# Mutating a minibinder against a DUF2493 domain-containing protein

The target was a DUF2493 domain-containing protein from Gammaproteobacteria.

Target sequence: MRLLICAGRHFKDAERLCLALDQCHGLQPVALLGHLLHAGSGLPDEAERWCRERGADSRAYDYPERSGSDNALREYGEAVLGDAAPDLLLVFPGGRLASELIQVAHAADVPLMLAYRPLSAP

Starting binder: NEAYLFELILKKLSEYAGRSKEDDVEDIIDFVDYMLDNSESVSEETIEKIKKEVKSALEKYKGNPKAFFKELFSIFRRLRSR

Predicted complex (target, then binder):
């Protein structure tokens, strides 16, 4: 399948990323992984490594440092979704870009999965 | 406990006190969304309501980071007090 993933700039958990990718890959083998991840998270490199280790193709999308208006984010989300042409969108916690991409995918009838989990109080 | 979540958000907001830069606006919005999306303490209905208030504050105070942060403090102080 063609998988697109997105996360907010504060999501940095490589283990959760790879576990969710392995779960998706086990259900239906990933042929192309599009990833829209903040460069400062280190996760773009982790996604590329995951692809190399499983023999999947990859497509990295730039995470904008400045979002601008909601309309600008929506237009960017539409461009990424159109280029990635995913069978499934997998979204990790956080961010205005991720929120706009969810709305774009819903409007385009792209199946989506939310990889959220609760924060525990100490 | 949602009060604890709101306390963590308020602590993060205080780290930006006195900075009031446009890049800090982008960062705090994404942090709030991250915290809400990771929380089980707050209903989805309440999460959507909070996200809507934050989005409205962003539009209302576009180009005025200081006023935006002041509004966010007000929102989360009110939510914590419940």
């Amino acid at each position: 399948m063609r998988l697109l993933i997105c996360a907010g700039r504060h999501f940095k958990d490589a283990e959760r990323l790879c576990l969710a990718l392995d779960q998706c890959h086990g259900l239906q083998p990933v042929a192309l992984l599009g990833h829209l991840l903040h460069a400062g998270s280190g996760l773009p490199d982790e996604a590329e490594r995951w692809c190399r280790e499983r023999g999947a193709d990859s497509r990295a999308y730039d995470y904008p440092e400045r979002s601008g208006s909601d309309n600008a984010l929506r237009e960017y989300g539409e461009a990424v979704l159109g280029d990635a042409a995913p069978d499934l969108l997998l979204v990790f916690p956080g961010g205005r870009l991720a929120s706009e991409l969810i709305q774009v995918a819903h409007a385009a009838d792209v199946p989506l999965m939310l990889a959220y989990r609760p924060l525990s109080a100490p | 406990n949602e009060a604890y979540l709101f306390e963590l958000i308020l602590k993060k907001l205080s780290e930006y006190a006195g900075r009031s830069k446009e890049d800090d606006v982008e960062d705090i919005i994404d942090f709030v969304d991250y915290m809400l999306d990771n929380s089980e303490s707050v209903s989805e209905e309440t999460i959507e309501k909070i996200k809507k208030e934050v989005k409205s504050a962003l539009e209302k105070y576009k180009g005025n980071p200081k006023a935006f942060f002041k509004e966010l403090f007000s929102i989360f102080r009110r939510l914590r007090s419940r």

All structures and binding effects here were computed rather than measured, and may be mistaken.

## Round 1: D37E and N38S

Together, D37E and N38S in the binder's second helix were predicted to be neutral. Like the aspartate before it, Glu37 lay against target Pro93 and Tyr116 and hydrogen-bonded to the Gly94 backbone. The shorter Ser38 gave up asparagine's hydrogen bonds to target Arg16 and Leu119. The starting design remained the current lead.

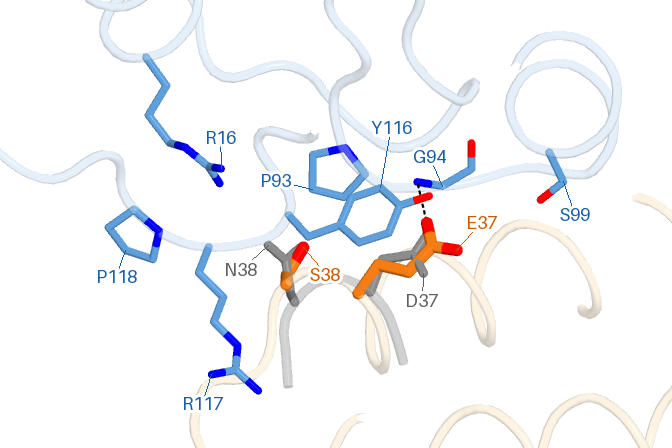
D37E and N38S near target Arg16, Pro93, Gly94 and Tyr116, with old side chains gray, new ones orange and target residues blue. Dashes in these pictures mark polar contacts in a single prediction; only those that persist from model to model count as bonds in the text.

## Round 2: D23E and N38S

Pairing N38S with D23E, earlier in the same helix, was computed to be favorable. Binder position 23 only grazed target Arg66 with either acid, and Ser38 again traded hydrogen bonds for glancing contacts. These contacts did not explain the gain. Both mutations were carried forward in the current lead.

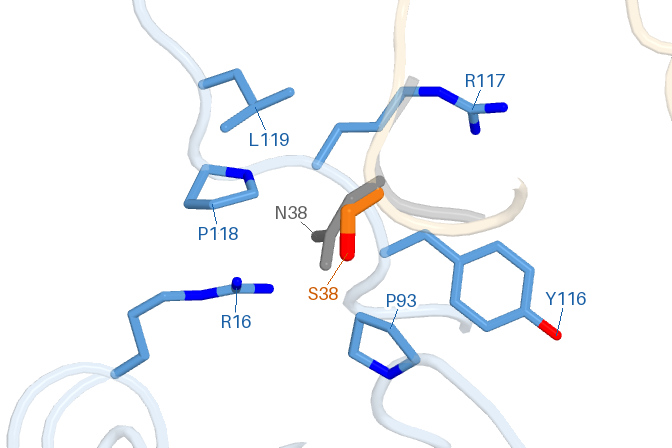
N38S beside target Arg16, Pro93, Tyr116, Arg117 and Leu119.

## Round 3: D30T

D30T, midway along helix 2, was predicted to be strongly deleterious and was dropped. Binder Asp30 had nestled against target Arg9 and Gly95, forming a salt bridge with Arg9 and a hydrogen bond to the Arg96 backbone. With threonine, no reliable complex emerged, plausibly because an uncharged side chain cannot replace that salt bridge.

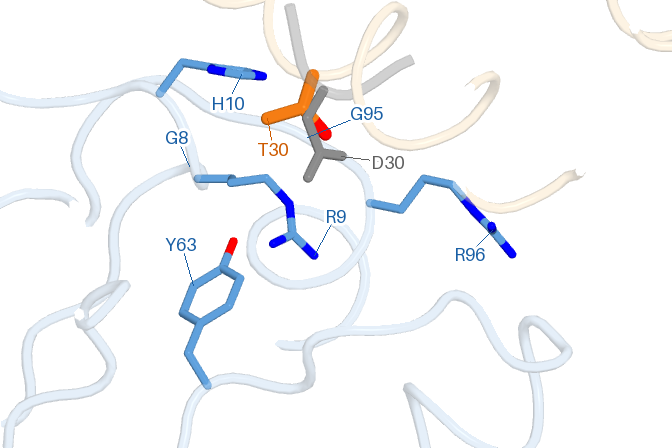
D30T among target Arg9, Tyr63, Gly95 and Arg96.

## Round 4: D33A

One helical turn along, D33A was computed to be highly unfavorable. Binder Asp33 had rested on target Gly94 and Gly95, and the alanine variant could not be placed with confidence. Glycines leave their backbone exposed, and a methyl group may have been too small to cover it. Asp33 stayed.

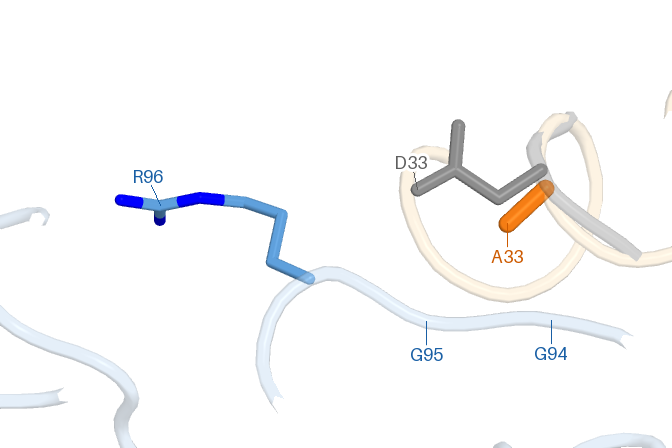
D33A overlaid on the earlier pose, near target Gly94, Gly95 and Arg96.

## Round 5: E23D

The reversion E23D was predicted to be neutral, so the current lead kept Glu23. Aspartate formed a salt bridge with target Arg66, which glutamate had only brushed, without evident benefit. This pointed toward N38S as the source of the round 2 gain, although it had brought none alongside D37E.

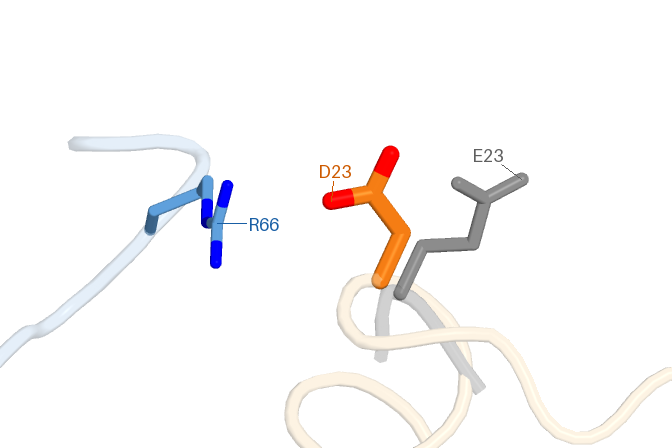
E23D next to target Arg66.

## Round 6: K51R and K55M

In helix 3, the combination of K51R and K55M was predicted to be severely deleterious. Binder Lys51 had just reached target Ser99, while Lys55 had made a salt bridge with target Asp70. The variant had no dependable binding arrangement and was discarded. Losing the charge at 55 may have mattered, but neither mutation was tested alone.

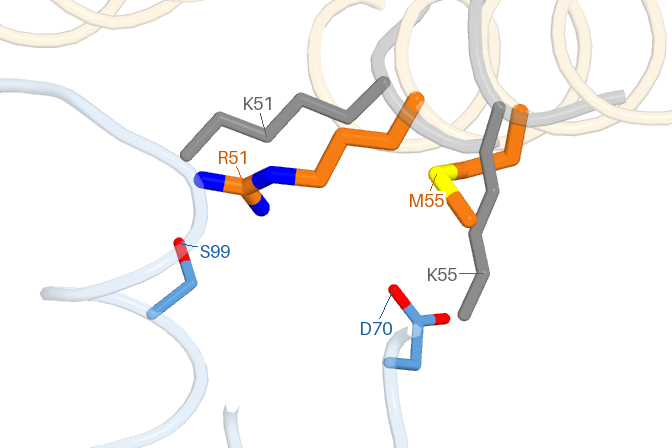
K51R and K55M overlaid on the earlier pose, with target Asp70 and Ser99.

## Round 7: D37L

The prediction for D37L was neutral, and it was not kept. Leucine preserved the packing on target Pro93 and Tyr116 but could not hydrogen-bond to Gly94. Elsewhere, binder Asp33 gained a hydrogen bond to the target's Gly95 backbone, while target Asp70 lost both its salt bridge with binder Lys55 and its proximity to the like-charged binder Glu59. These shifts may have canceled out.

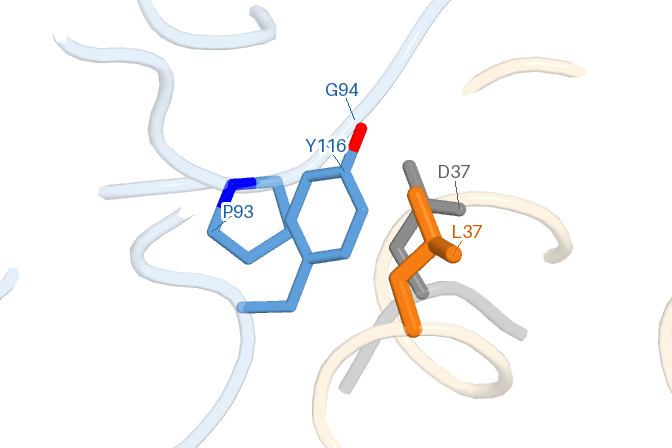
D37L against target Pro93, Gly94 and Tyr116.

## Round 8: D37Q

D37Q was likewise computed to be neutral, leaving the current lead unchanged. Glutamine reproduced aspartate's contacts with target Pro93, Gly94 and Tyr116, suggesting that this position needed no charge. Binder Glu26 lost its hydrogen bond to target Ser67, and binder Asp33 and Lys55 also shed contacts, at no apparent cost.

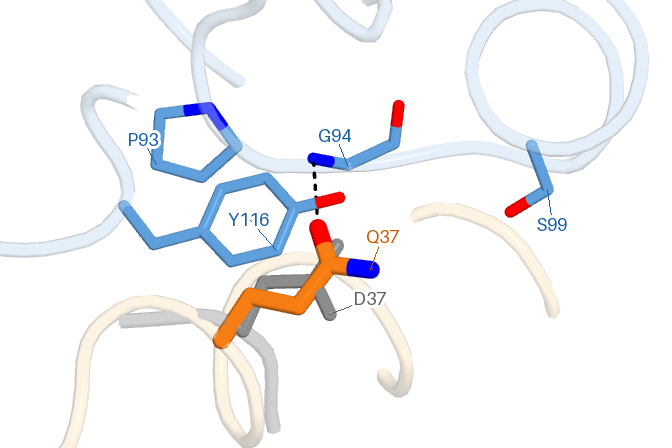
D37Q near target Pro93, Gly94, Ser99 and Tyr116.

## Round 9: D33F

D33F was predicted to be beneficial and joined the current lead. Where aspartate had covered only target Gly94 and Gly95, phenylalanine also reached Arg96 and Ser99. A broad, flat ring probably suited this stretch of exposed backbone. Binder Asp30 added a hydrogen bond to target Tyr63, while binder Lys55 and Glu59 lost their respective attraction to and repulsion from target Asp70.

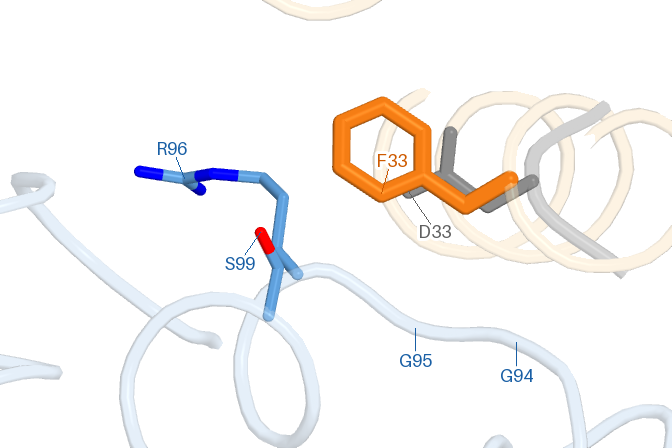
D33F beside target Gly94, Gly95, Arg96 and Ser99.

## Round 10: D30S

D30S was computed to be very unfavorable and was set aside. Binder Asp30 had linked target Arg9, Tyr63, Gly95 and Arg96, and serine yielded no convincing complex. Although serine can hydrogen-bond, it likely lacked the charge and reach to hold that network.

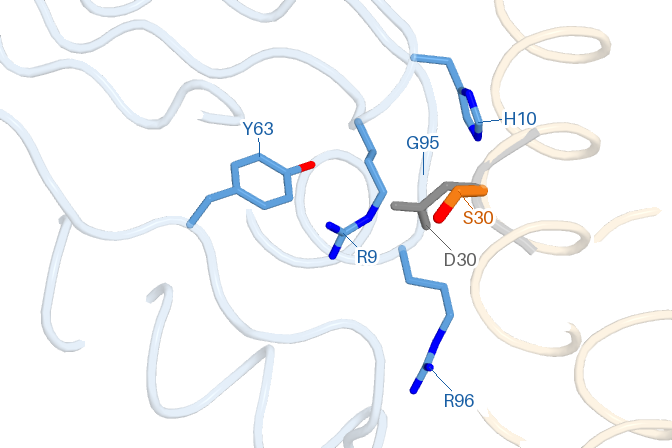
D30S among target Arg9, Tyr63, Gly95 and Arg96.

## Round 11: D30V and Y34N

A strongly deleterious effect was predicted for D30V with Y34N, and neither was retained. Valine removed the binder's carboxylate at 30, while asparagine replaced a helix 2 ring that had lain against target His10, Phe11 and Pro93. The binder's placement became uncertain. Since losing Asp30 had already been costly alone, the contribution of Y34N remained unknown.

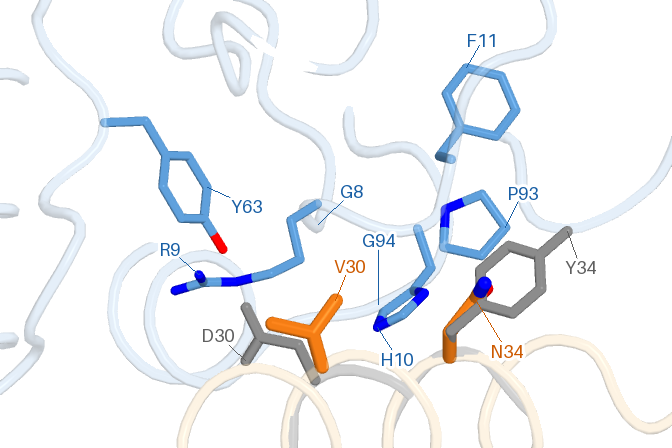
D30V and Y34N overlaid on the earlier pose, near target Arg9, His10, Phe11 and Pro93.

## Round 12: D37F

D37F was computed to be sharply unfavorable, so Asp37 stayed. No trustworthy pose remained to compare with aspartate's contacts on target Pro93, Gly94 and Tyr116. Leucine had been tolerated without a charge or a hydrogen bond, so the ring's rigid bulk was the likelier problem.

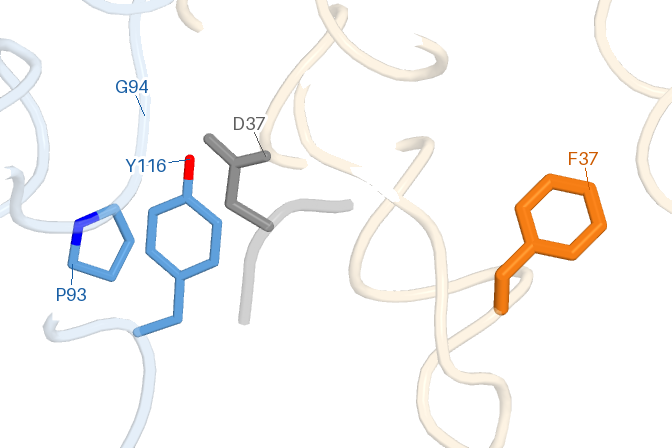
D37F overlaid on the earlier pose, with target Pro93, Gly94 and Tyr116.

## Round 13: F33P

F33P was predicted to be deleterious and was not adopted. Proline touched only target Gly95, giving up the ring's contacts with Gly94, Arg96 and Ser99. Lacking a backbone amide hydrogen, it may also have strained helix 2.

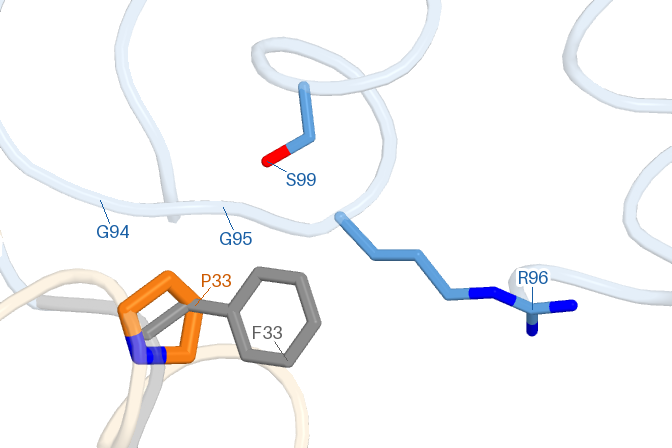
F33P near target Gly94, Gly95, Arg96 and Ser99.

## Round 14: F33E and L58E

Combining F33E with L58E in helix 3 was computed to be highly unfavorable. Binder Glu33 kept contact with target Gly95 and hydrogen-bonded to Ser99, while binder Glu58 replaced leucine's packing on target Arg96 with a salt bridge. Those gains may have been outweighed by losing the ring and a salt bridge between binder Lys55 and target Glu100, though the two mutations' effects could not be separated. The current lead stood.

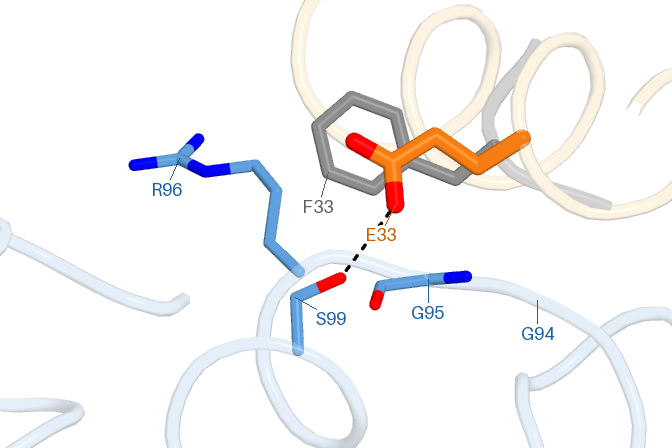
F33E beside target Gly94, Gly95, Arg96 and Ser99.

## Round 15: L58Q

L58Q was predicted to be beneficial, and the variant became the current lead. Leucine had simply leaned on target Arg96, whereas glutamine hydrogen-bonded to both Arg96 and Ser67. An amide can donate and accept hydrogen bonds, which probably suited this polar patch. Target Arg96 also gained packing from binder Lys55 and a salt bridge with binder Glu59.

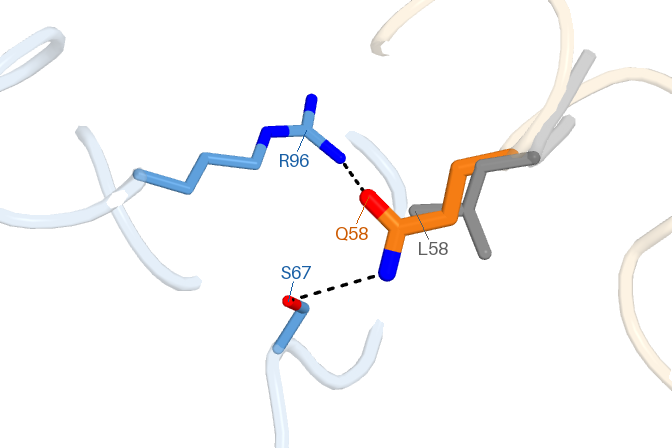
L58Q with target Ser67 and Arg96.

## Round 16: A17S

A17S, in a binder loop, was predicted to be neutral and was left out. Neither alanine nor serine made lasting contact with the target, which likely explained the indifference.

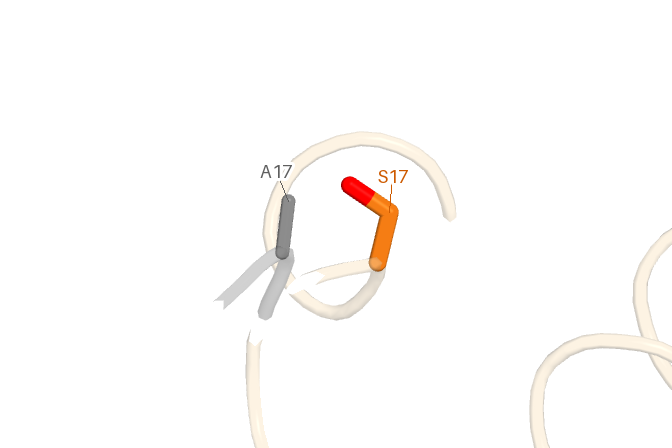
A17S, with no target residue close enough to draw.

## The resulting design

The best design came from round 15 and carried D23E, D33F, N38S and L58Q. It was computed to be far more favorable than the start.

Final binder: NEAYLFELILKKLSEYAGRSKEEDVEDIIDFVFYMLDSSESVSEETIEKIKKEVKSAQEKYKGNPKAFFKELFSIFRRLRSR

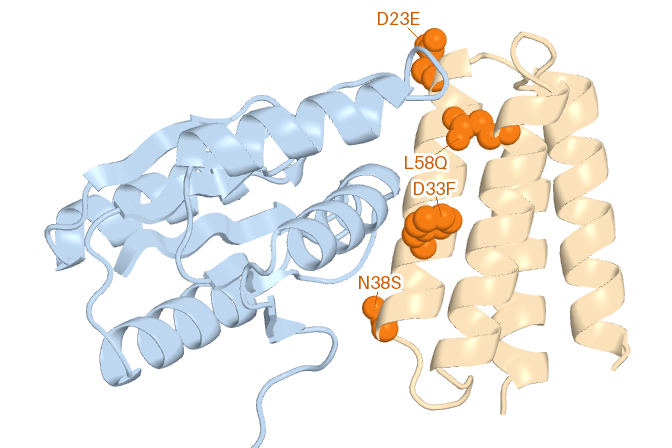
The final complex, with the target pale blue, the binder pale orange and the side chains changed from the start as orange spheres.

## What this target wants from a binder

The predictions favored an interface built around helix 2. Binder position 30 called for aspartate, engaging target Arg9, Tyr63 and the Arg96 backbone. Position 33 did best with an aromatic ring across target Gly94, Gly95, Arg96 and Ser99. Binder Tyr34 lay on target His10, Phe11 and Pro93, although its importance was never isolated. Binder position 37 accepted medium-sized acidic, amide or aliphatic side chains, position 23 took either acid, and serine at 38 was possibly helpful.

On helix 3, the predictions favored glutamine at 58, bridging target Ser67 and Arg96. More tentatively, they supported keeping binder Lys55, which finished in contact with target Arg96, Ser99 and Glu100.

They argued against removing the carboxylate at 30, putting alanine or proline at 33, or placing phenylalanine at 37, and against the pairs K51R with K55M and F33E with L58E. An added salt bridge was no guarantee of better predicted binding.